A binder of the DUF3081 domain-containing protein from Pseudomonas faces a chemically mixed site. Tyrosine and tryptophan rings, many of them on loops, lie among charged side chains and backbone polar groups, so an antibody Fv must cover aromatic surface while also supplying hydrogen-bond partners. All structures and binding effects described here are predicted in silico, and none is measured.

Target sequence: MASLKLYTYWGKWMTFDFTDRQLLSLKRHIDSDGDSTIQIGGYAFRCIQGHLYFSNGGIPGKYYFDTPLSEIMTLIDQALAAKA

Starting Fv: VH: QVQLQQSDAELVKPGASVKISCKASGYTSYSLIMHWAKQKPEQGLEWIGYIDLDKGTTKYNEKFKGKATLTADKSSSTAYMQLNSLTSEDSAVYFCKRGSAVHWGQGTTLTVSS VL: DIQMTQSPASLSVSVGETVTITCRASENIDYQLAWYQQKQGKSPQLLVYAAYQLNDGVPSRFSGSGSGTQYSLKINSLQSEDFGSYYCQHADLFSPTFGGGTRLEIK

Modelled complex:
């Protein structure tokens, strides 16, 4: 389990406690051509216009993270590298 | 915590140019997109455009093409907006804003006086 | 770019009344809507995000509603501190257009 912490457009940090397999799946999805939805940890993720969107988080609609895709990739790599 | 500090109020003559700055400080995991907005006295907010502080990529509201030029200094995390050929219609408060809905600069008042 | 049409442009209402402000998008924005309050001389402050969600510290007398192209902000039991200007915004990172604003005056 590693924590991925992403900043929402409404000024809150969302923390996702994902396995290494889940983080790698998200990383591969971000690297893909991006129009499909992936289900990870009960959330739906999709890349739209260079941003990560999530849904199925208990509120209607799809919402972007203010954290840009390049930083999300860095954060995933950091989370995979964390041993504790 | 992100803080956006804008440059001081400006009083300028018609026909001049002005350059307004917006310095970002704080944690760096936020979007590098910096937006600018205009608000004339007792009027609404108008989106001017954005600059990507890392890539230098810009997008402008069509109304402001030719009026506004957005630049950035990545090493100082500072965005700049230059306004050219100033007229009384350019007198306004100008805000910078990050991609987040909660991170706004304090505003810079521009007064263009003949 | 998506156009945001906000109404009314101004309201004059008494403390204790209920106010509804509306915002129409030129195309479906799928709950990607924010509401801001702005006091004179201040930066806008986020009231509602994701069309429905109250920002932290916002009183429960505020509520957002709507879907698709039609959204509303409702203020129940208006208080004297609620006067000011209100804006909707398409919550888009690259083309975040504003509604024209609503000036709310207490009277």

Numbering is sequential along each chain. Binder positions are marked VH or VL, and other numbered residues belong to the target. Each mutant is built on and compared with the current lead, initially the starting Fv.

## Mutant 1

VH Ser100 changes to Glu. The serine, in CDR-H3, hydrogen-bonds to the backbone of target Tyr9, and its own backbone bonds to Asp66. When this change is modeled, the complex is strongly destabilized. No reliable binding mode emerges, possibly because a long acidic side chain fits poorly so close to Asp66.

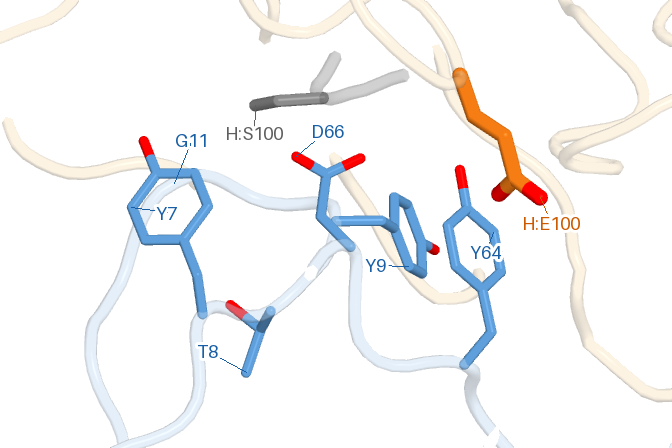
VH Ser100 to Glu, overlaid on the lead's pose near Tyr7, Tyr9 and Asp66, with the old side chain gray, the new one orange and target residues blue. Dashes in these pictures mark polar contacts in a single prediction; a bond that most other predictions lack is treated as absent in the text.

## Mutant 2

VH Ser31 changes to Asp and VL Tyr49 to His. The serine rests against target Asp66 and forms backbone hydrogen bonds with it; the framework tyrosine lies against Tyr9 and Trp10 and hydrogen-bonds to the latter. Swapping in this pair is predicted to leave a much weaker binder, with no dependable pose. Repulsion from Asp66 and a smaller ring against Trp10 are both plausible causes.

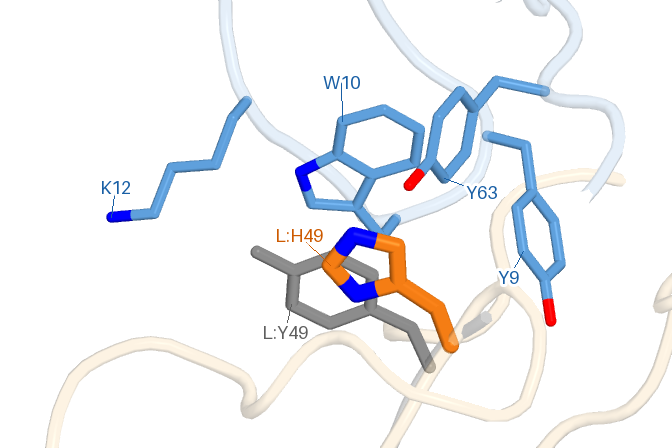
VL Tyr49 to His, with target Tyr9, Trp10, Lys12 and Tyr63.

## Mutant 3

VH Ser100 changes to Thr, VL Tyr49 to Arg and VL Leu93 to Thr. The first two residues engage target Tyr9, Trp10 and Asp66, while the CDR-L3 leucine contacts His51 and Tyr64. The predicted binding outlook is strongly negative, and the model cannot place the Fv reliably. Lost aromatic and nonpolar packing may contribute, but the three effects cannot be separated.

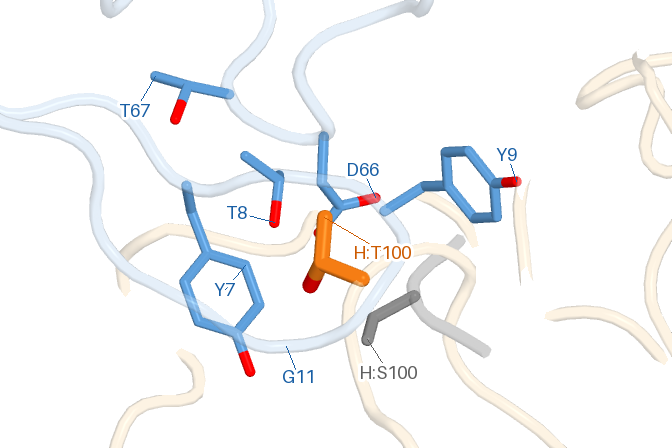
VH Ser100 to Thr, overlaid on the lead's pose near Tyr7, Tyr9 and Asp66.

## Mutant 4

VL Tyr49 changes to Ile, VL Gln53 to Asn and VL Leu93 to Asn. The original residues lie against target Tyr9 and Trp10, Ile59, and His51 and Tyr64, respectively. Modeled together, the changes greatly destabilize the complex, and its geometry becomes uncertain. The replacements remove a ring, shorten a side chain and make a nonpolar contact polar, any of which could loosen the fit.

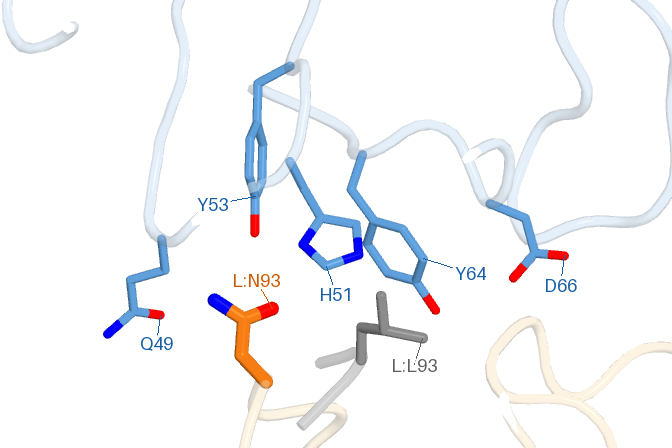
VL Leu93 to Asn, overlaid on the lead's pose near His51, Tyr53 and Tyr64.

## Mutant 5

VL Leu93, which contacts target His51 and Tyr64, changes to Tyr. This swap is expected to leave a far weaker binder. No trustworthy pose is obtained, so no contacts explain why a ring fares badly beside these aromatic residues in this background.

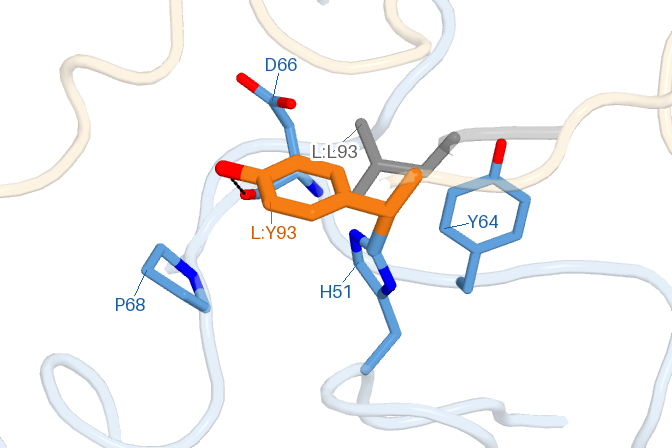
VL Leu93 to Tyr, with target His51, Tyr64, Asp66 and Pro68.

## Mutant 6

VH Ser29 changes to Asn, VL Tyr49 to Thr and VL Asp92 to Asn. The serine touches target Trp13 and bonds through its backbone to Thr67, the tyrosine covers Tyr9 and Trp10, and the aspartate only grazes Tyr53 and Tyr64. The computed outlook for binding is very unfavorable, with no settled pose. Loss of the tyrosine ring is a reasonable suspect, although it is not isolated here.

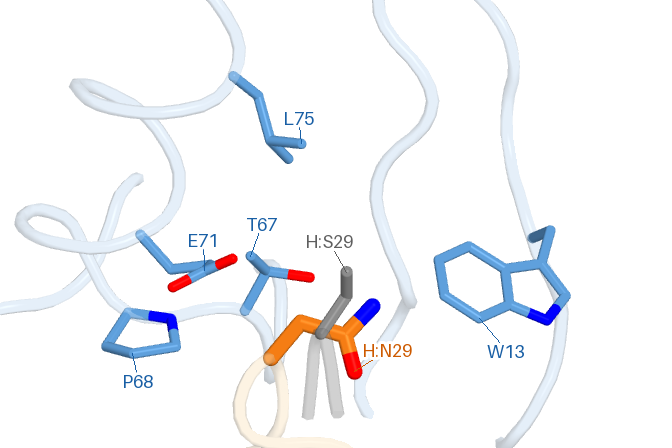
VH Ser29 to Asn, with target Trp13, Thr67 and Glu71.

## Mutant 7

VH Val102 changes to Trp, VL Gln32 to Trp and VL Asp56 to Gln. The valine brushes target Tyr7, Tyr9, Trp10 and Gly11, the glutamine hydrogen-bonds to the Lys62 backbone, and the aspartate forms a salt bridge with Lys12. In the model, the complex is severely destabilized and has no well-defined arrangement. Two bulky indoles may crowd the interface, and neutral Gln cannot keep the salt bridge.

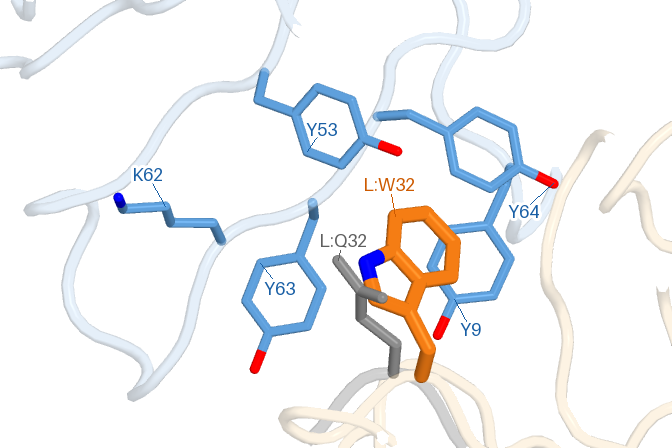
VL Gln32 to Trp, overlaid on the lead's pose near Tyr53, Lys62 and Tyr63.

## Mutant 8

VH Ser31 changes to His, VL Gln32 to Phe and VL Phe94 to His. The original residues contact target Asp66, the Lys62 backbone and His51, respectively. These swaps are predicted to give a much poorer binder, which the model fails to position reliably. His may be too large beside Asp66, and Phe cannot supply the glutamine's hydrogen bond.

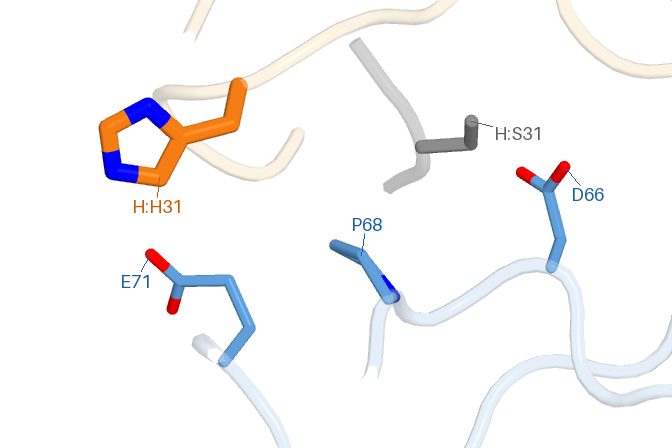
VH Ser31 to His, overlaid on the lead's pose near Asp66, Pro68 and Glu71.

## Mutant 9

VH Ser29 changes to Tyr, VH Ser100 to Asp and VL Ala50 to Gly. The first serine contacts target Trp13 and Thr67, and the second Tyr9 and Asp66. The alanine touches Tyr63 and bonds through its backbone to Tyr9. The predicted binding outlook is positive, and all three changes are carried into the current lead.

VH Tyr29 now contacts Glu71, VH Asp100 lies against Tyr7 and Tyr9, and VL Gly50 keeps the backbone bond. VH His103 no longer packs against Tyr7, and VL Gln32 loses its bond to Lys62. The new acid is tolerated despite nearby Asp66, suggesting that Glu suffered from its length or different surroundings more than from charge alone. No single change can be credited.

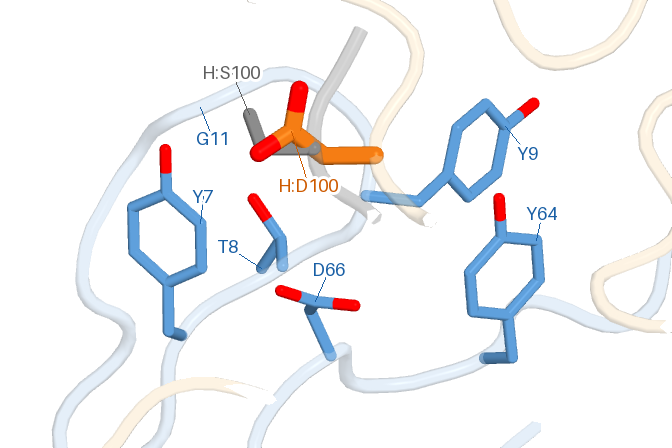
VH Ser100 to Asp, with target Tyr7, Tyr9 and Asp66.

## Mutant 10

VH Gly99 changes to Tyr and VL Tyr49 to Phe. The glycine backbone hydrogen-bonds to target Tyr64, and the tyrosine engages Tyr9 and Trp10. When both changes are modeled, the complex is strongly destabilized, and no credible pose remains. Phe lacks the hydroxyl that bonds to Trp10, but a ring in place of glycine could equally disrupt CDR-H3.

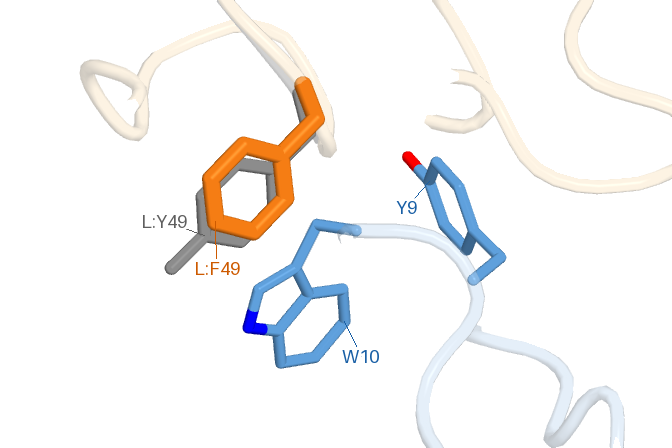
VL Tyr49 to Phe, overlaid on the lead's pose near Tyr9 and Trp10.

## Mutant 11

VL Tyr31 and VL Asn55 both change to Gln. The tyrosine lies on target Pro60 and Gly61 in the starting model, and the asparagine makes only marginal contact with Trp10. Swapping in the glutamines is expected to give a stronger binder, and this mutant becomes the current lead.

VL Gln31 contacts Ile59 and Lys62 and hydrogen-bonds to the lysine, while VL Gln55 bonds to the Trp10 backbone. Elsewhere, VL Asp30 meets Ile59, VL Gln32 bonds to the Gly61 backbone, and VL Tyr49 adds packing against Tyr63. Long, flexible amides probably suit these loops by reaching their polar groups, although the two contributions are unresolved.

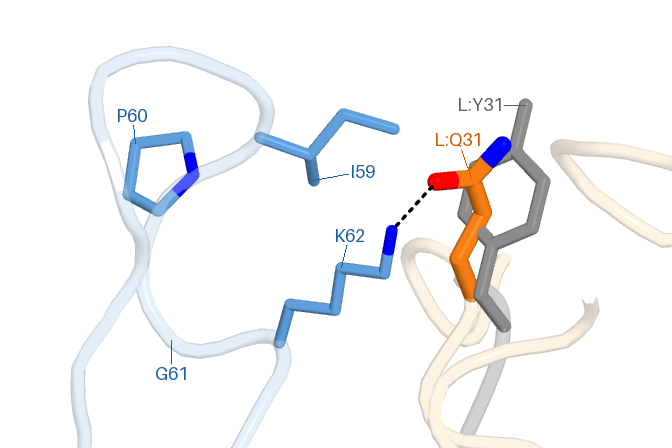
VL Tyr31 to Gln, with target Ile59, Pro60, Gly61 and Lys62.

## Mutant 12

VL Leu93, still against target His51 and Tyr64, changes to Tyr, now in the current lead. The computed binding outlook is favorable, and the change is kept. The tyrosine retains both contacts, extends to Asp66 and bonds through its backbone to Tyr53. The same change was strongly unfavorable in mutant 5, so the intervening changes presumably create a fit that can use the larger ring.

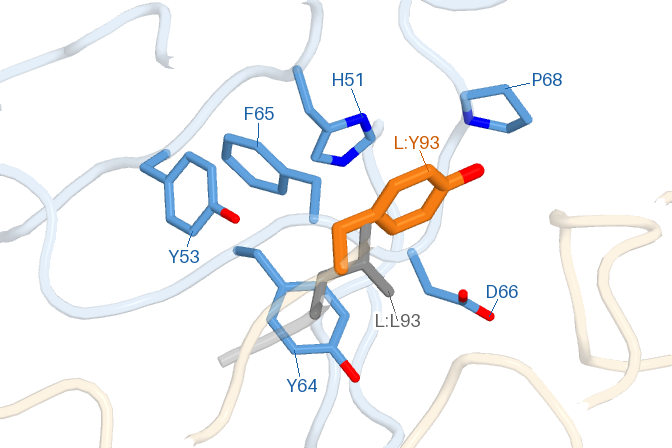
VL Leu93 to Tyr, with target His51, Tyr53, Tyr64 and Asp66.

## Mutant 13

VL Tyr49 changes to Val. The tyrosine now lies against target Tyr9, Trp10 and Tyr63 and hydrogen-bonds to Trp10. With this change modeled, the complex is greatly destabilized.

Valine still touches Tyr9 and Trp10 but loses Tyr63 and the hydrogen bond, and VL Asp30 loses a salt bridge with Arg46. New contacts from VH Tyr29 to Trp13, VL Gln53 to Tyr63 and VL Gln55 to Trp10 do not compensate. This single change suggests that the position needs tyrosine's reach and hydroxyl, consistent with every earlier replacement there.

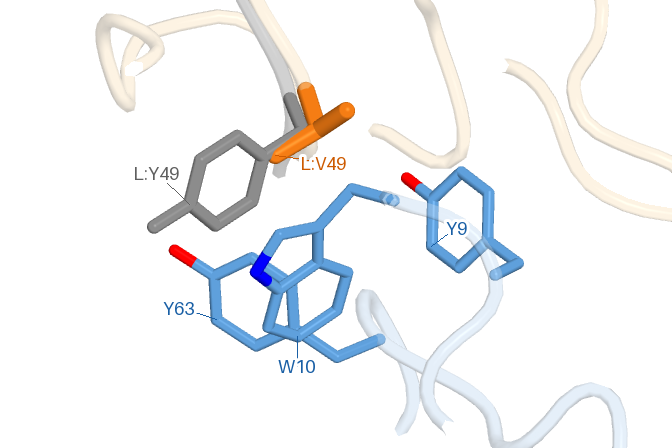
VL Tyr49 to Val, with target Tyr9, Trp10 and Tyr63.

## Mutant 14

VH Tyr30 changes to Phe, VL Gln53 to Phe and VL Asp92 to Ile. The tyrosine spans target Tyr7, Trp13, Thr67, Glu71 and Leu75, the glutamine skims Tyr63, and the aspartate hydrogen-bonds to Tyr53. These swaps are predicted to leave a far weaker binder.

VH Phe30 keeps only Trp13, and VL Ile92 scarcely reaches Tyr53, although VL Phe53 settles against Tyr63. VL Asp30 loses its Arg46 salt bridge, and VL Gln31 leaves Ile59. Removing polar groups from three positions apparently costs more than the added packing returns.

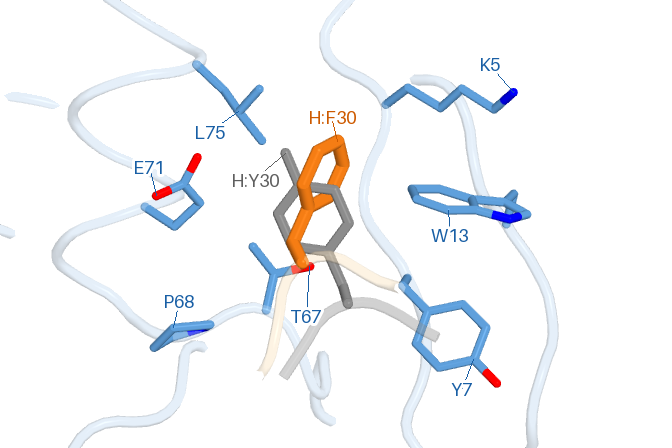
VH Tyr30 to Phe, with target Tyr7, Trp13, Thr67, Glu71 and Leu75.

## Mutant 15

VH Tyr29 changes to His and VL Asp30 to Asn. The tyrosine has no persistent target contact in the current lead, while the aspartate pairs with Arg46 and touches Ile59. The predicted binding outlook is roughly neutral, and the lead is unchanged. VH His29 grazes Tyr7 and Trp13, and VL Asn30 keeps Ile59 without the salt bridge, suggesting that this charge pair contributes little.

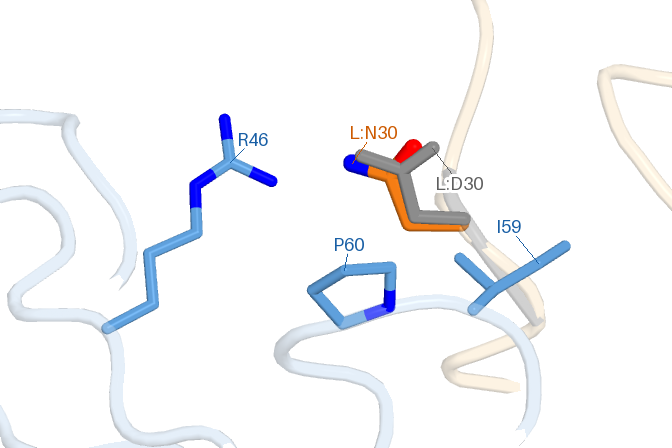
VL Asp30 to Asn, with target Arg46, Ile59 and Pro60.

## Overall lead and site requirements

Mutant 12 is the best design, with a confidently modeled interface and far better predicted binding than the starting Fv. It carries VH Ser29 to Tyr, VH Ser100 to Asp, VL Tyr31 to Gln, VL Ala50 to Gly, VL Asn55 to Gln and VL Leu93 to Tyr.

Final Fv: VH: QVQLQQSDAELVKPGASVKISCKASGYTYYSLIMHWAKQKPEQGLEWIGYIDLDKGTTKYNEKFKGKATLTADKSSSTAYMQLNSLTSEDSAVYFCKRGDAVHWGQGTTLTVSS VL: DIQMTQSPASLSVSVGETVTITCRASENIDQQLAWYQQKQGKSPQLLVYGAYQLQDGVPSRFSGSGSGTQYSLKINSLQSEDFGSYYCQHADYFSPTFGGGTRLEIK

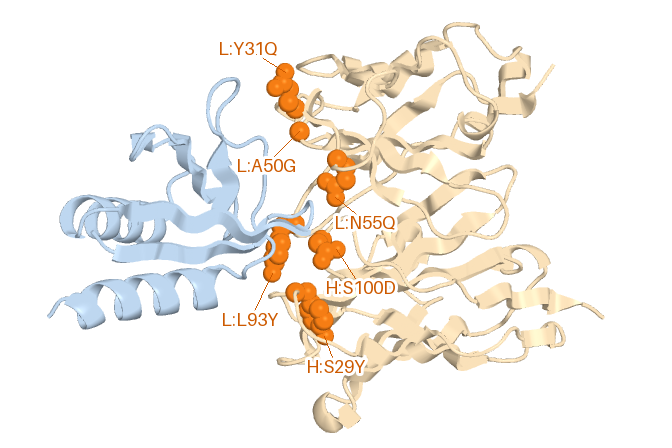
The final complex, with the target pale blue, the binder pale orange and side chains that differ from the start as orange spheres.

The predictions favor tyrosines against the target's aromatic patches: most clearly VL Tyr49 on Tyr9, Trp10 and Tyr63, probably VH Tyr30 on Tyr7 and Trp13, and, in a suitable background, VL Tyr93 on His51 and Tyr64. They also favor compact residues at VH Ser31, VH Gly99, VH Ala101 and VL Gly50, whose backbones bond to Asp66, Tyr64 and Tyr9, with Asp accommodated at VH position 100. Glutamines at VL positions 31, 32 and 55 suit the loops around Lys62 and Trp10. VL Asp56 pairs with Lys12 and VL Asp92 bonds to Tyr53, though neither is tested alone, while the Arg46 salt bridge appears dispensable.

The predictions disfavor replacing VL Tyr49 or placing Glu at VH position 100. Less directly, they argue against bulky side chains at VH positions 31 and 99 and against trading hydrogen-bonding groups for purely nonpolar ones.